# Tuning a minibinder against an anti-sigma factor antagonist

The target is an anti-sigma factor antagonist from Pseudonocardia, possibly one domain of the full protein.

Target sequence: MKADHVGTRVASQLSIMWVRHRQVPTGTVAVQLKGEIDGSNAAQVAGLADGLYGGAVIILDMSDVSFLGAAGLTALLQLAARLRLVGGRLVLTGTDHRPVRTPIVICGLDSILDRRSTTATRPEKSPT

Starting 64-residue minibinder: PSISEEEYQKILNEVRELEEDGDIKPLDDKQREELEKAIKNGDYYKLFKLLAKVRKGKFARFFQ

The predicted pose of the binder on its target:
Amino acid sequence: MKADHVGTRVASQLSIMWVRHRQVPTGTVAVQLKGEIDGSNAAQVAGLADGLYGGAVIILDMSDVSFLGAAGLTALLQLAARLRLVGGRLVLTGTDHRPVRTPIVICGLDSILDRRSTTATRPEKSPT
Amino acid sequence: PSISEEEYQKILNEVRELEEDGDIKPLDDKQREELEKAIKNGDYYKLFKLLAKVRKGKFARFFQ
Repeated sequence: MKADHVGTRVASQLSIMWVRHRQVPTGTVAVQLKGEIDGSNAAQVAGLADGLYGGAVIILDMSDVSFLGAAGLTALLQLAARLRLVGGRLVLTGTDHRPVRTPIVICGLDSILDRRSTTATRPEKSPT
Repeated sequence: PSISEEEYQKILNEVRELEEDGDIKPLDDKQREELEKAIKNGDYYKLFKLLAKVRKGKFARFFQ
């Protein structure tokens, strides 16, 4: 087992932070994006799937993303597709603010990308 | 060819917000008819091209 650690990469106005949480299921990677996603850094977003395998899940928090260009949307689709190929999936959170929501909606990706609200797990909906 | 009424209204609302914020030029009647038809038909390529033609301000960067 390799050492777990919080990593941060800054690439052309984008910070990528891998977040380590004890309550995250095995095979799940939590990542926070901050800043702007455009053609200069979109490949870094698509590359989050590099080295992942069987059943891997990425939870991608976009709540601090201030800009999402067409290249960024393409990268999200590529990331989702790459994870699906290995039996995993991409989950997006923090996508309801306009810089992220509008691109997703006008490009018809709302039904394709697995977008979850930060409040999607409200207690009254939980079975117990 | 169709998308749900709910999805159609979502996209229309986003376009209206773009117009109101000055992120696209005000659409004339012909452009609006073409845009609404593209959305109704789920023709996202045509919608993208129409929005690219009228883009301005901060939204123009989206196409770069």

The target's site includes a helical stretch, with Arg98 and Arg101 followed by Thr102, Pro103, Val105, Ile106 and Cys107. Nearby are Phe67, Gly69, Ala70 and Leu73, and the acidic loop residues Glu36, Asp38 and Asp110.

Every structure and binding outcome here is a prediction, with no affinity measurement behind it. Each variant carries swaps in the binder and is compared with the parent sequence, the best design up to that point.

## 1. Ile11 to Val, Leu47 to Met

Ile11, in the binder's first helix, rests against target Val105, while Leu47, in the third, grazes target Ile106. The variant is predicted to bind worse. Val11 still meets Val105 and Met47 leans on Ile106, so the contacts offer no clear explanation.

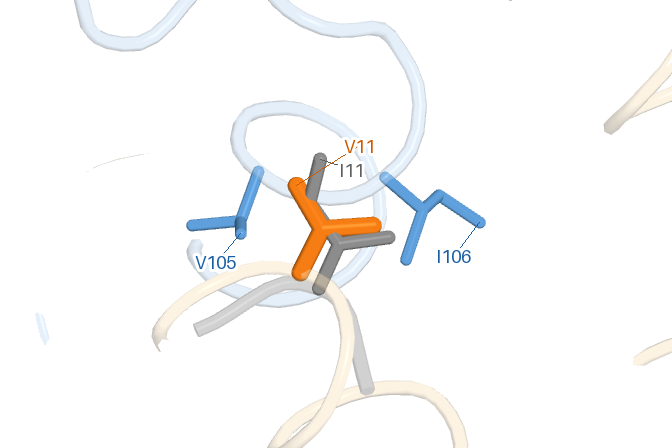
Ile11 to Val near target Val105 and Ile106, with the old side chain gray, the new one orange and target residues blue. Throughout, dashed lines are the polar contacts of just the one model drawn; the description keeps to bonds found in a majority of the models.

## 2. Tyr44 to Phe, Arg61 to Gln

Tyr44, in the third helix, lies against target Cys107 and Gly108. Arg61, in the fourth, forms salt bridges with target Glu36 and Asp38 and touches Phe67. These swaps are computed to be unfavorable. Both new residues keep the packing, but neutral Gln61 loses the salt bridges, the likeliest cost.

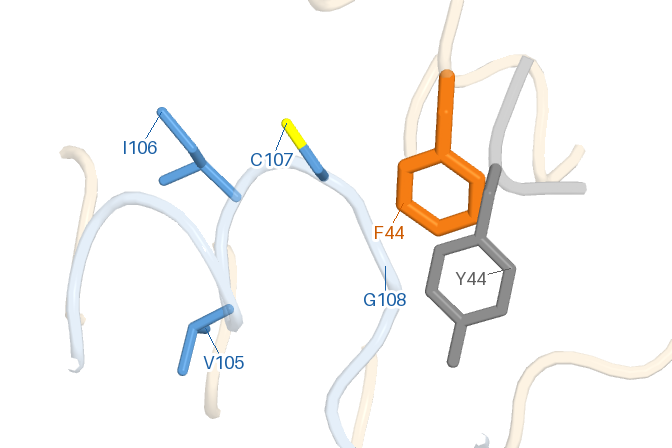
Tyr44 to Phe beside target Val105, Ile106, Cys107 and Gly108.

## 3. Lys10 to Arg, Ala52 to Lys

Lys10, in the first helix, touches target Val105 and pairs with Asp110. Ala52, in the third, has no lasting target contact. This variant is expected to be a stronger binder and becomes the parent sequence. Arg10 keeps the salt bridge without the Val105 contact, and Lys52 stays clear of the target. Arginine's broad charged group may suit Asp110, though either swap could be responsible.

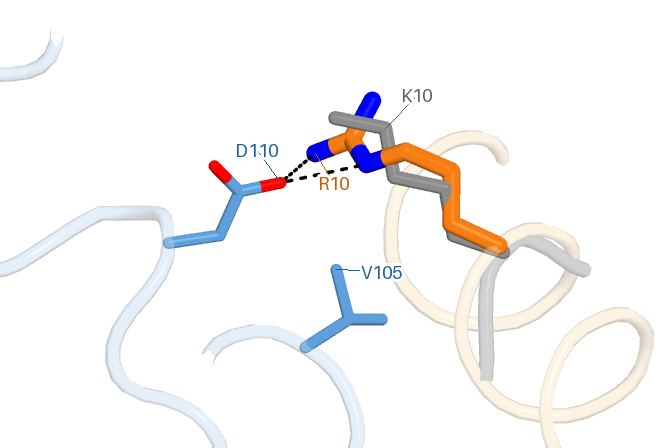
Lys10 to Arg with target Val105 and Asp110.

## 4. Glu14 to Leu, Leu18 to Thr

In the first helix, Glu14 bridges to target Arg101, hydrogen-bonds to Thr102 and lies against Thr102, Val105 and Ile106. Leu18 also touches Thr102. The swaps are predicted to weaken binding greatly, and no reliable complex emerges. Leucine cannot make glutamate's polar bonds, and the smaller Thr18 may add to the loss.

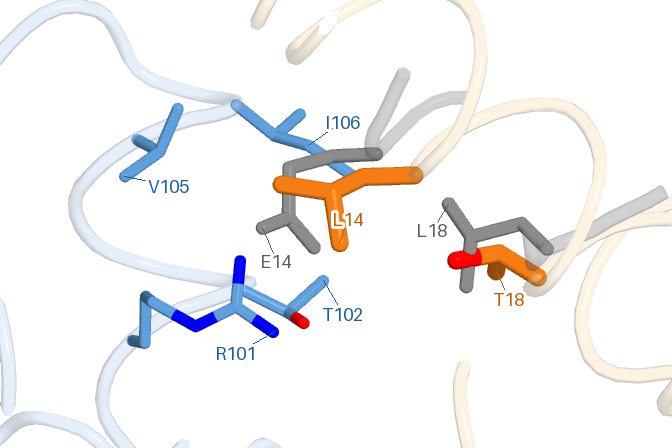
Glu14 to Leu and Leu18 to Thr, with target Arg101, Thr102, Val105 and Ile106.

## 5. Ile11 to Met

Here the swap at Ile11, which contacts target Val105, comes alone. The variant is predicted to bind far worse. Met11 shifts to target Ile106, while binder Asp23 gains a salt bridge to target Arg98. Isoleucine's branched shape probably fits Val105 better than a long, flexible chain does.

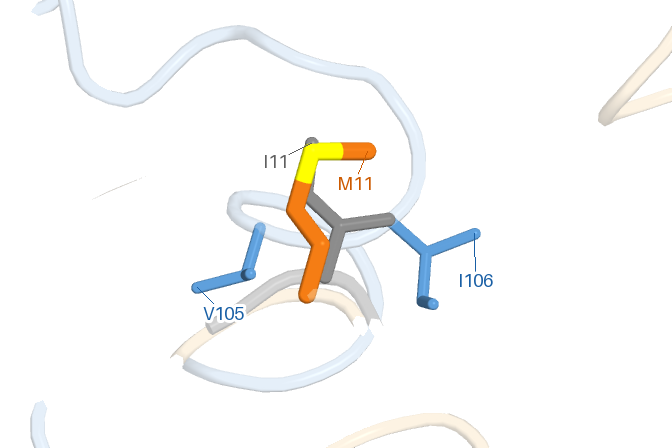
Ile11 to Met beside target Val105 and Ile106.

## 6. Lys58 to Arg

Lys58, in the fourth helix, has no persistent contact with the target. Predicted binding is essentially unchanged, and the parent sequence stays. Arg58 keeps the charge and likewise finds no partner.

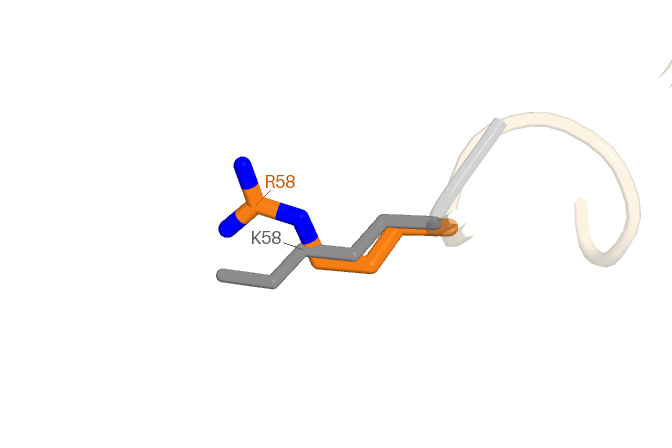
Lys58 to Arg, with no target residue near enough to draw.

## 7. Arg61 to Ile

Arg61 links to target Glu36 and Asp38 and leans on Phe67. The swap is computed to be strongly unfavorable, leaving the binder's placement uncertain. Short, uncharged isoleucine presumably offers the acidic loops nothing, which fits the earlier result with glutamine.

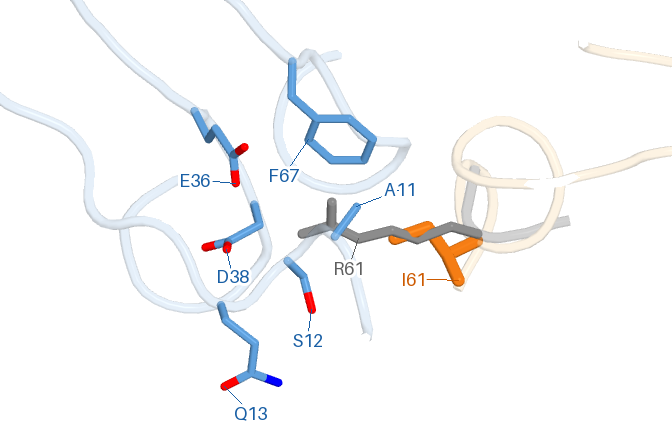
Arg61 to Ile near target Gln13, Glu36, Asp38 and Phe67.

## 8. Glu7 to Arg, Phe62 to Leu

Glu7, in the first helix, only brushes target Gly108. Phe62, in the fourth, nestles among target Gly69, Ala70, Leu73, Pro103 and Cys107, with a backbone hydrogen bond to Ala70. A much weaker binder is expected.

Leu62 retains only Gly69 and Pro103, while binder Phe59 leaves target Ile106 and binder Arg61 loses target Asp38. Some contacts appear, including a hydrogen bond from Arg7 to target Ser111, but an underfilled pocket probably outweighs them.

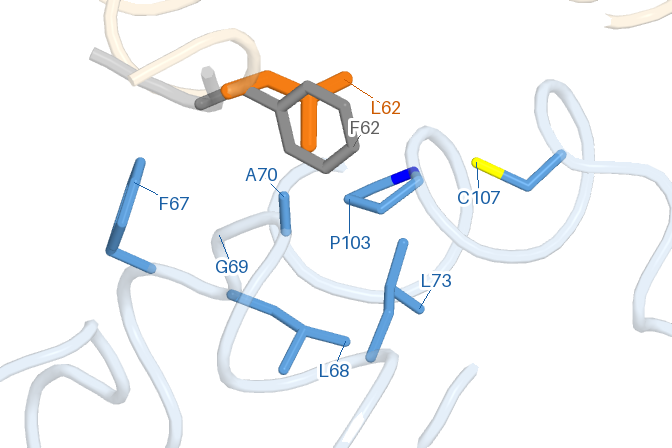
Phe62 to Leu among target Gly69, Ala70, Leu73, Pro103 and Cys107.

## 9. Tyr44 to Leu, Phe59 to Trp, Phe62 to Val

In this parent sequence Tyr44 covers target Ile106, Cys107 and Gly108. Phe59, in the fourth helix, touches target Ile106, and Phe62 occupies the pocket by target Ala70. The variant is predicted to bind much worse and cannot be placed with confidence. Two rings vanish and another grows, plausibly spoiling the nonpolar fit.

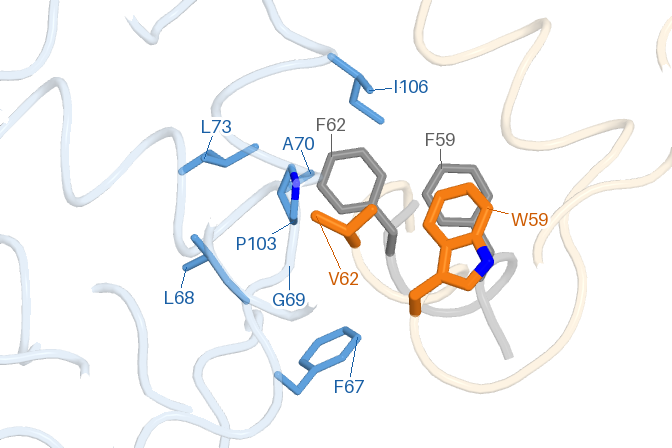
Phe62 to Val and Phe59 to Trp near target Ala70, Leu73, Pro103 and Ile106.

## 10. Arg10 to His, Asp23 to Tyr

Arg10 pairs with target Asp110, while Asp23, in a loop, has no regular partner in this parent sequence. The changes are computed to be highly unfavorable, with no dependable binding arrangement. Histidine is shorter and mostly neutral, so it may fail to hold Asp110. Losing an acid within reach of target Arg98 could also matter.

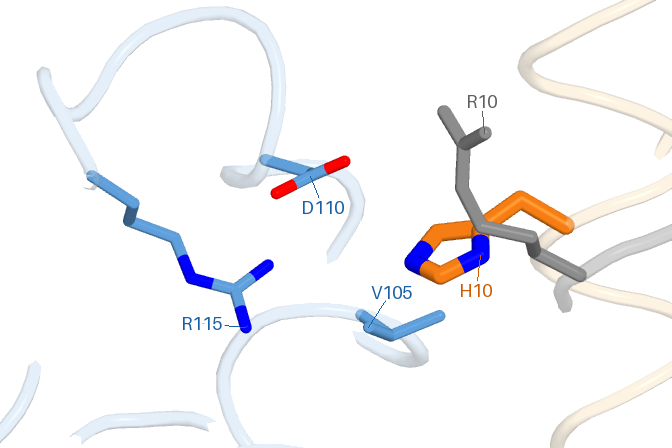
Arg10 to His with target Val105, Asp110 and Arg115.

## 11. Glu17 to Trp, Phe62 to Thr

Glu17, in the first helix, bridges to target Arg98 and Arg101, and Phe62 fills the pocket beside target Leu73. These swaps are predicted to weaken binding sharply, and the complex is unresolved. Either the lost charge or a small polar residue in a nonpolar pocket could explain it.

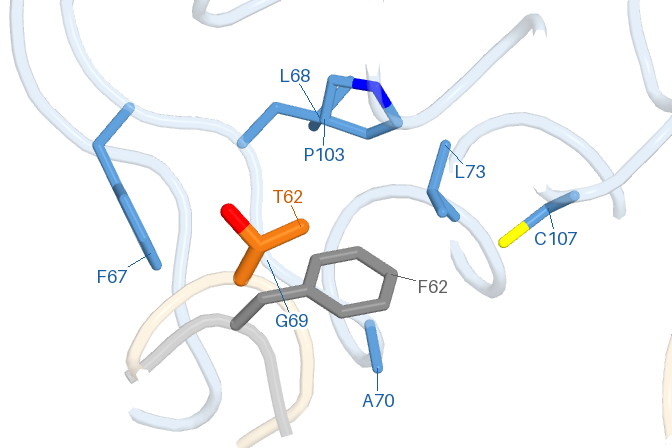
Phe62 to Thr among target Gly69, Ala70, Leu73, Pro103 and Cys107.

## 12. Glu14 to Tyr, Glu17 to Asp

Both glutamates pair with target Arg101. Glu14 also bonds to target Thr102, and Glu17 to Arg98. This variant is expected to be a far weaker binder, with no trustworthy placement. Tyrosine trades charge for bulk, and aspartate may be too short to reach the arginines.

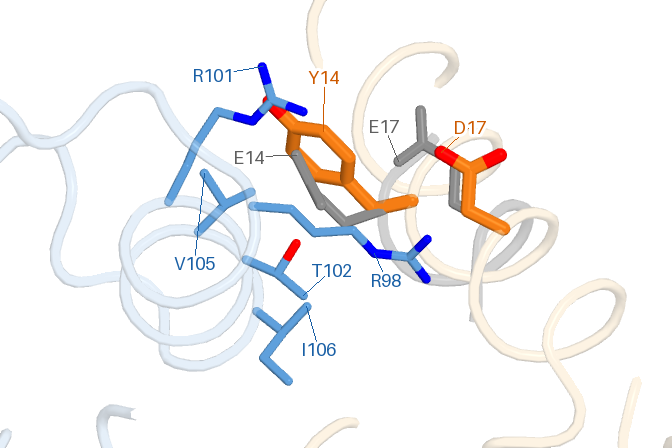
Glu14 to Tyr and Glu17 to Asp facing target Arg98, Arg101 and Thr102.

## 13. Phe62 to Tyr

This swap adds just a hydroxyl to the ring lying between target Ala70, Leu73, Pro103 and Cys107. It is computed to be very unfavorable, and no convincing complex forms. The pocket seems to need phenylalanine's size and nonpolar character, with no room or partner for a hydroxyl.

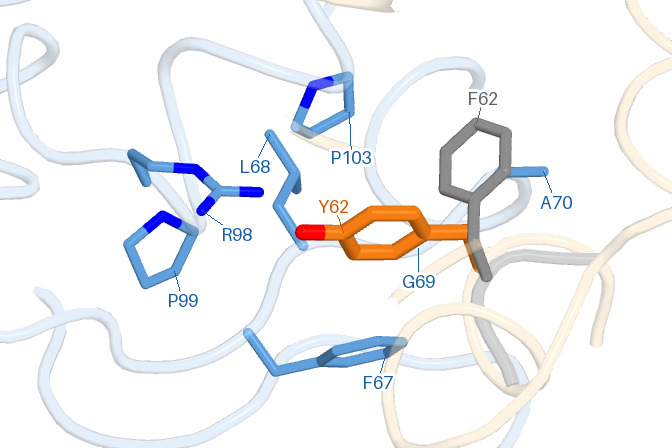
Phe62 to Tyr near target Phe67, Gly69, Ala70 and Pro103.

## 14. Glu20 to Arg, Phe48 to Tyr, Lys58 to Arg

Phe48, in the third helix, touches target Ala70. Neither Glu20, in the first helix, nor Lys58 has a stable target contact. The variant is predicted to bind better and becomes the parent sequence. Tyr48 only skims Ala70 and neither arginine engages the target, so the contacts leave the gain unexplained. Arg58 alone made little difference earlier, which points tentatively to the other swaps.

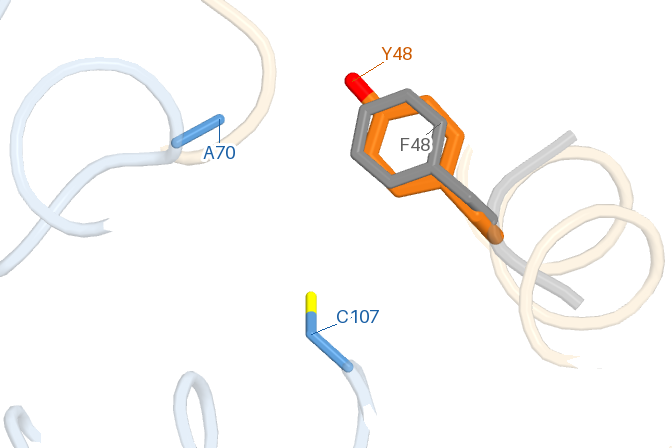
Phe48 to Tyr beside target Ala70 and Cys107.

## 15. Tyr44 to Arg, Phe59 to Pro, Arg61 to Tyr

Tyr44 and Phe59 both meet target Ile106, and Arg61 pairs with target Glu36 and Asp38. Much weaker binding is predicted, with the binder's position in doubt. Arg44 brings charge to a nonpolar patch, proline can disrupt the fourth helix, and Tyr61 cannot form salt bridges. Any of these might contribute.

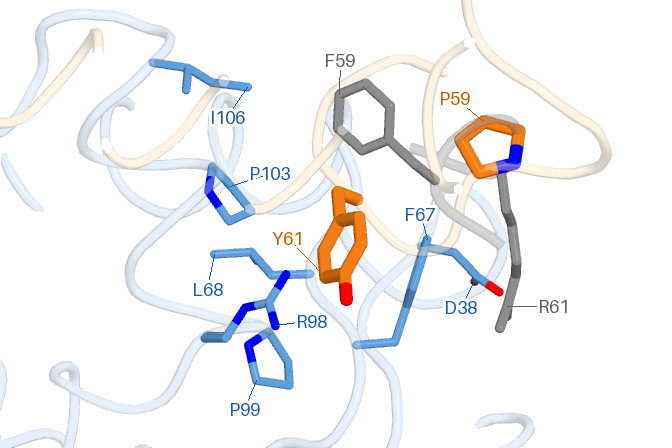
Arg61 to Tyr and Phe59 to Pro, laid onto the parent's pose near target Asp38, Phe67 and Ile106.

## 16. Ile11 to Tyr, Leu18 to Met, Leu47 to Val

Ile11 touches target Val105, Leu18 meets Thr102, and Leu47 lightly contacts Ile106. The variant is predicted to bind far worse. Tyr11 and Met18 keep those partners and add target Ile106, with Tyr11 hydrogen-bonding to its backbone. Binder Glu14 also picks up target Arg98. However, Val47 and binder Tyr44 lose Ile106, suggesting that the newcomers displace better-fitting contacts.

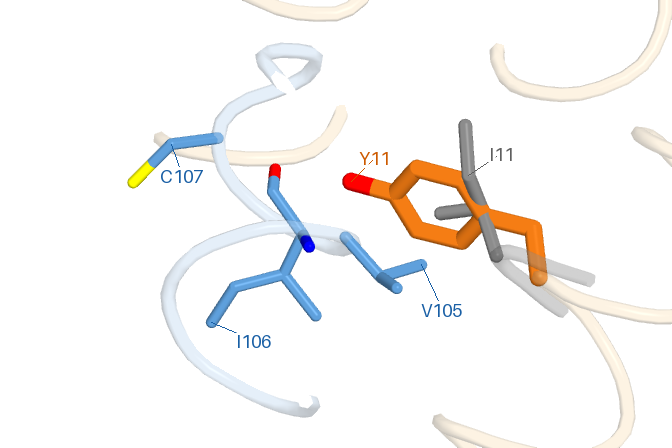
Ile11 to Tyr beside target Val105, Ile106 and Cys107.

## 17. Arg55 to Ala

Arg55 sits in a binder loop without a consistent target contact. The swap is predicted to strengthen binding and joins the parent sequence. Ala55 makes no lasting contact either, so any benefit is probably indirect, perhaps through loop shape or reduced positive charge.

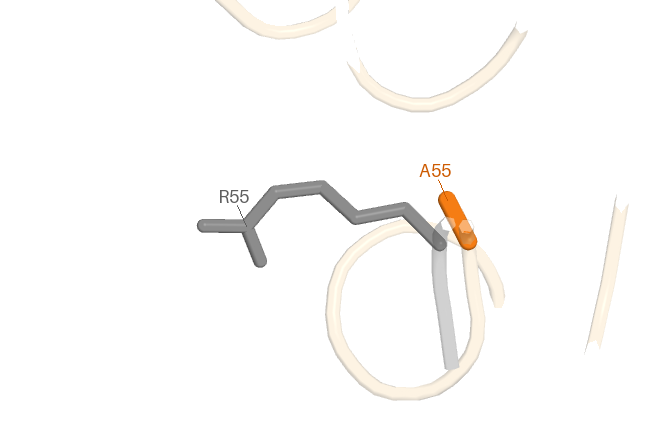
Arg55 to Ala, with no target residue close enough to show.

## 18. Glu14 to Phe, Arg61 to Tyr, Phe62 to Tyr

Glu14 bonds to target Arg101 and Thr102, Arg61 bridges to target Glu36 and Asp38, and Phe62 sits in the pocket by target Ala70. A far weaker binder is expected, and its placement is unreliable. Tyr62 alone was enough for such a result earlier, and removing salt bridges probably adds to the damage.

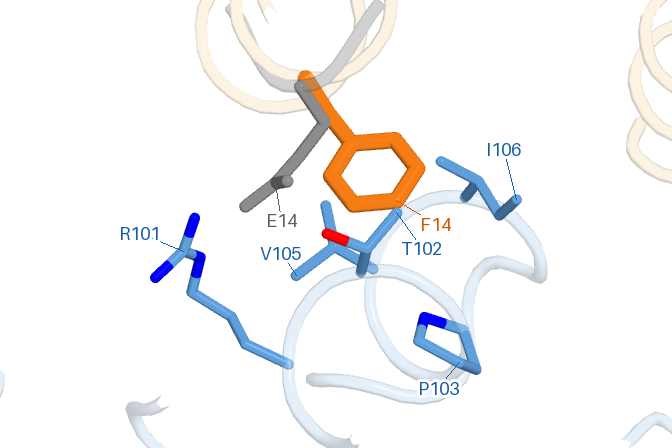
Glu14 to Phe, laid onto the parent's pose near target Arg101, Thr102 and Val105.

## What this target wants from a binder

The best design is variant 17, carrying Arg10, Arg20, Tyr48, Lys52, Ala55 and Arg58. It is predicted to bind far better than the start, with a confidently modelled interface.

Final sequence: PSISEEEYQRILNEVRELERDGDIKPLDDKQREELEKAIKNGDYYKLYKLLKKVAKGRFARFFQ

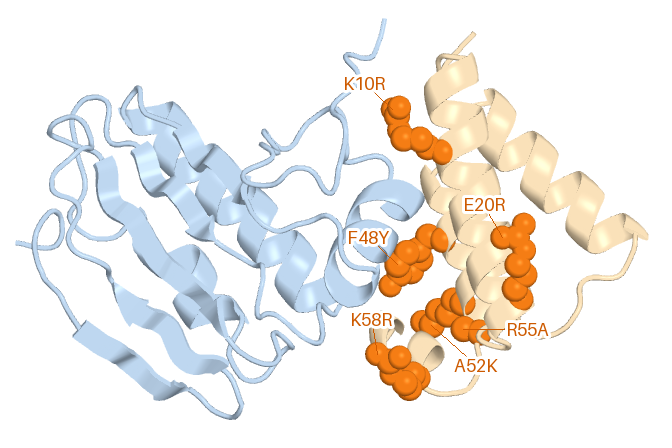
The final complex, with the target pale blue, the binder pale orange and side chains that differ from the start as orange spheres.

The predictions favor matched charges around a closely fitted nonpolar center. Binder Glu14, Glu17, Asp21 and Asp23 face target Arg98 and Arg101, although none was swapped alone. Binder Arg61 supplies a long positive side chain for target Glu36 and Asp38, and Arg10 does the same for Asp110.

In the center, the predictions favor phenylalanine at binder position 62, by target Ala70, Leu73 and Pro103, and isoleucine at 11, against target Val105. The final binder also sets Leu18 against target Thr102, and Tyr44, Leu51 and Phe59 around target Ile106.

They argue against removing the paired charges, shrinking Phe62 or giving it a hydroxyl, and resizing Ile11. The predicted gains came from keeping that core, retaining a positive charge at position 10 and varying positions at or beyond the interface's edge.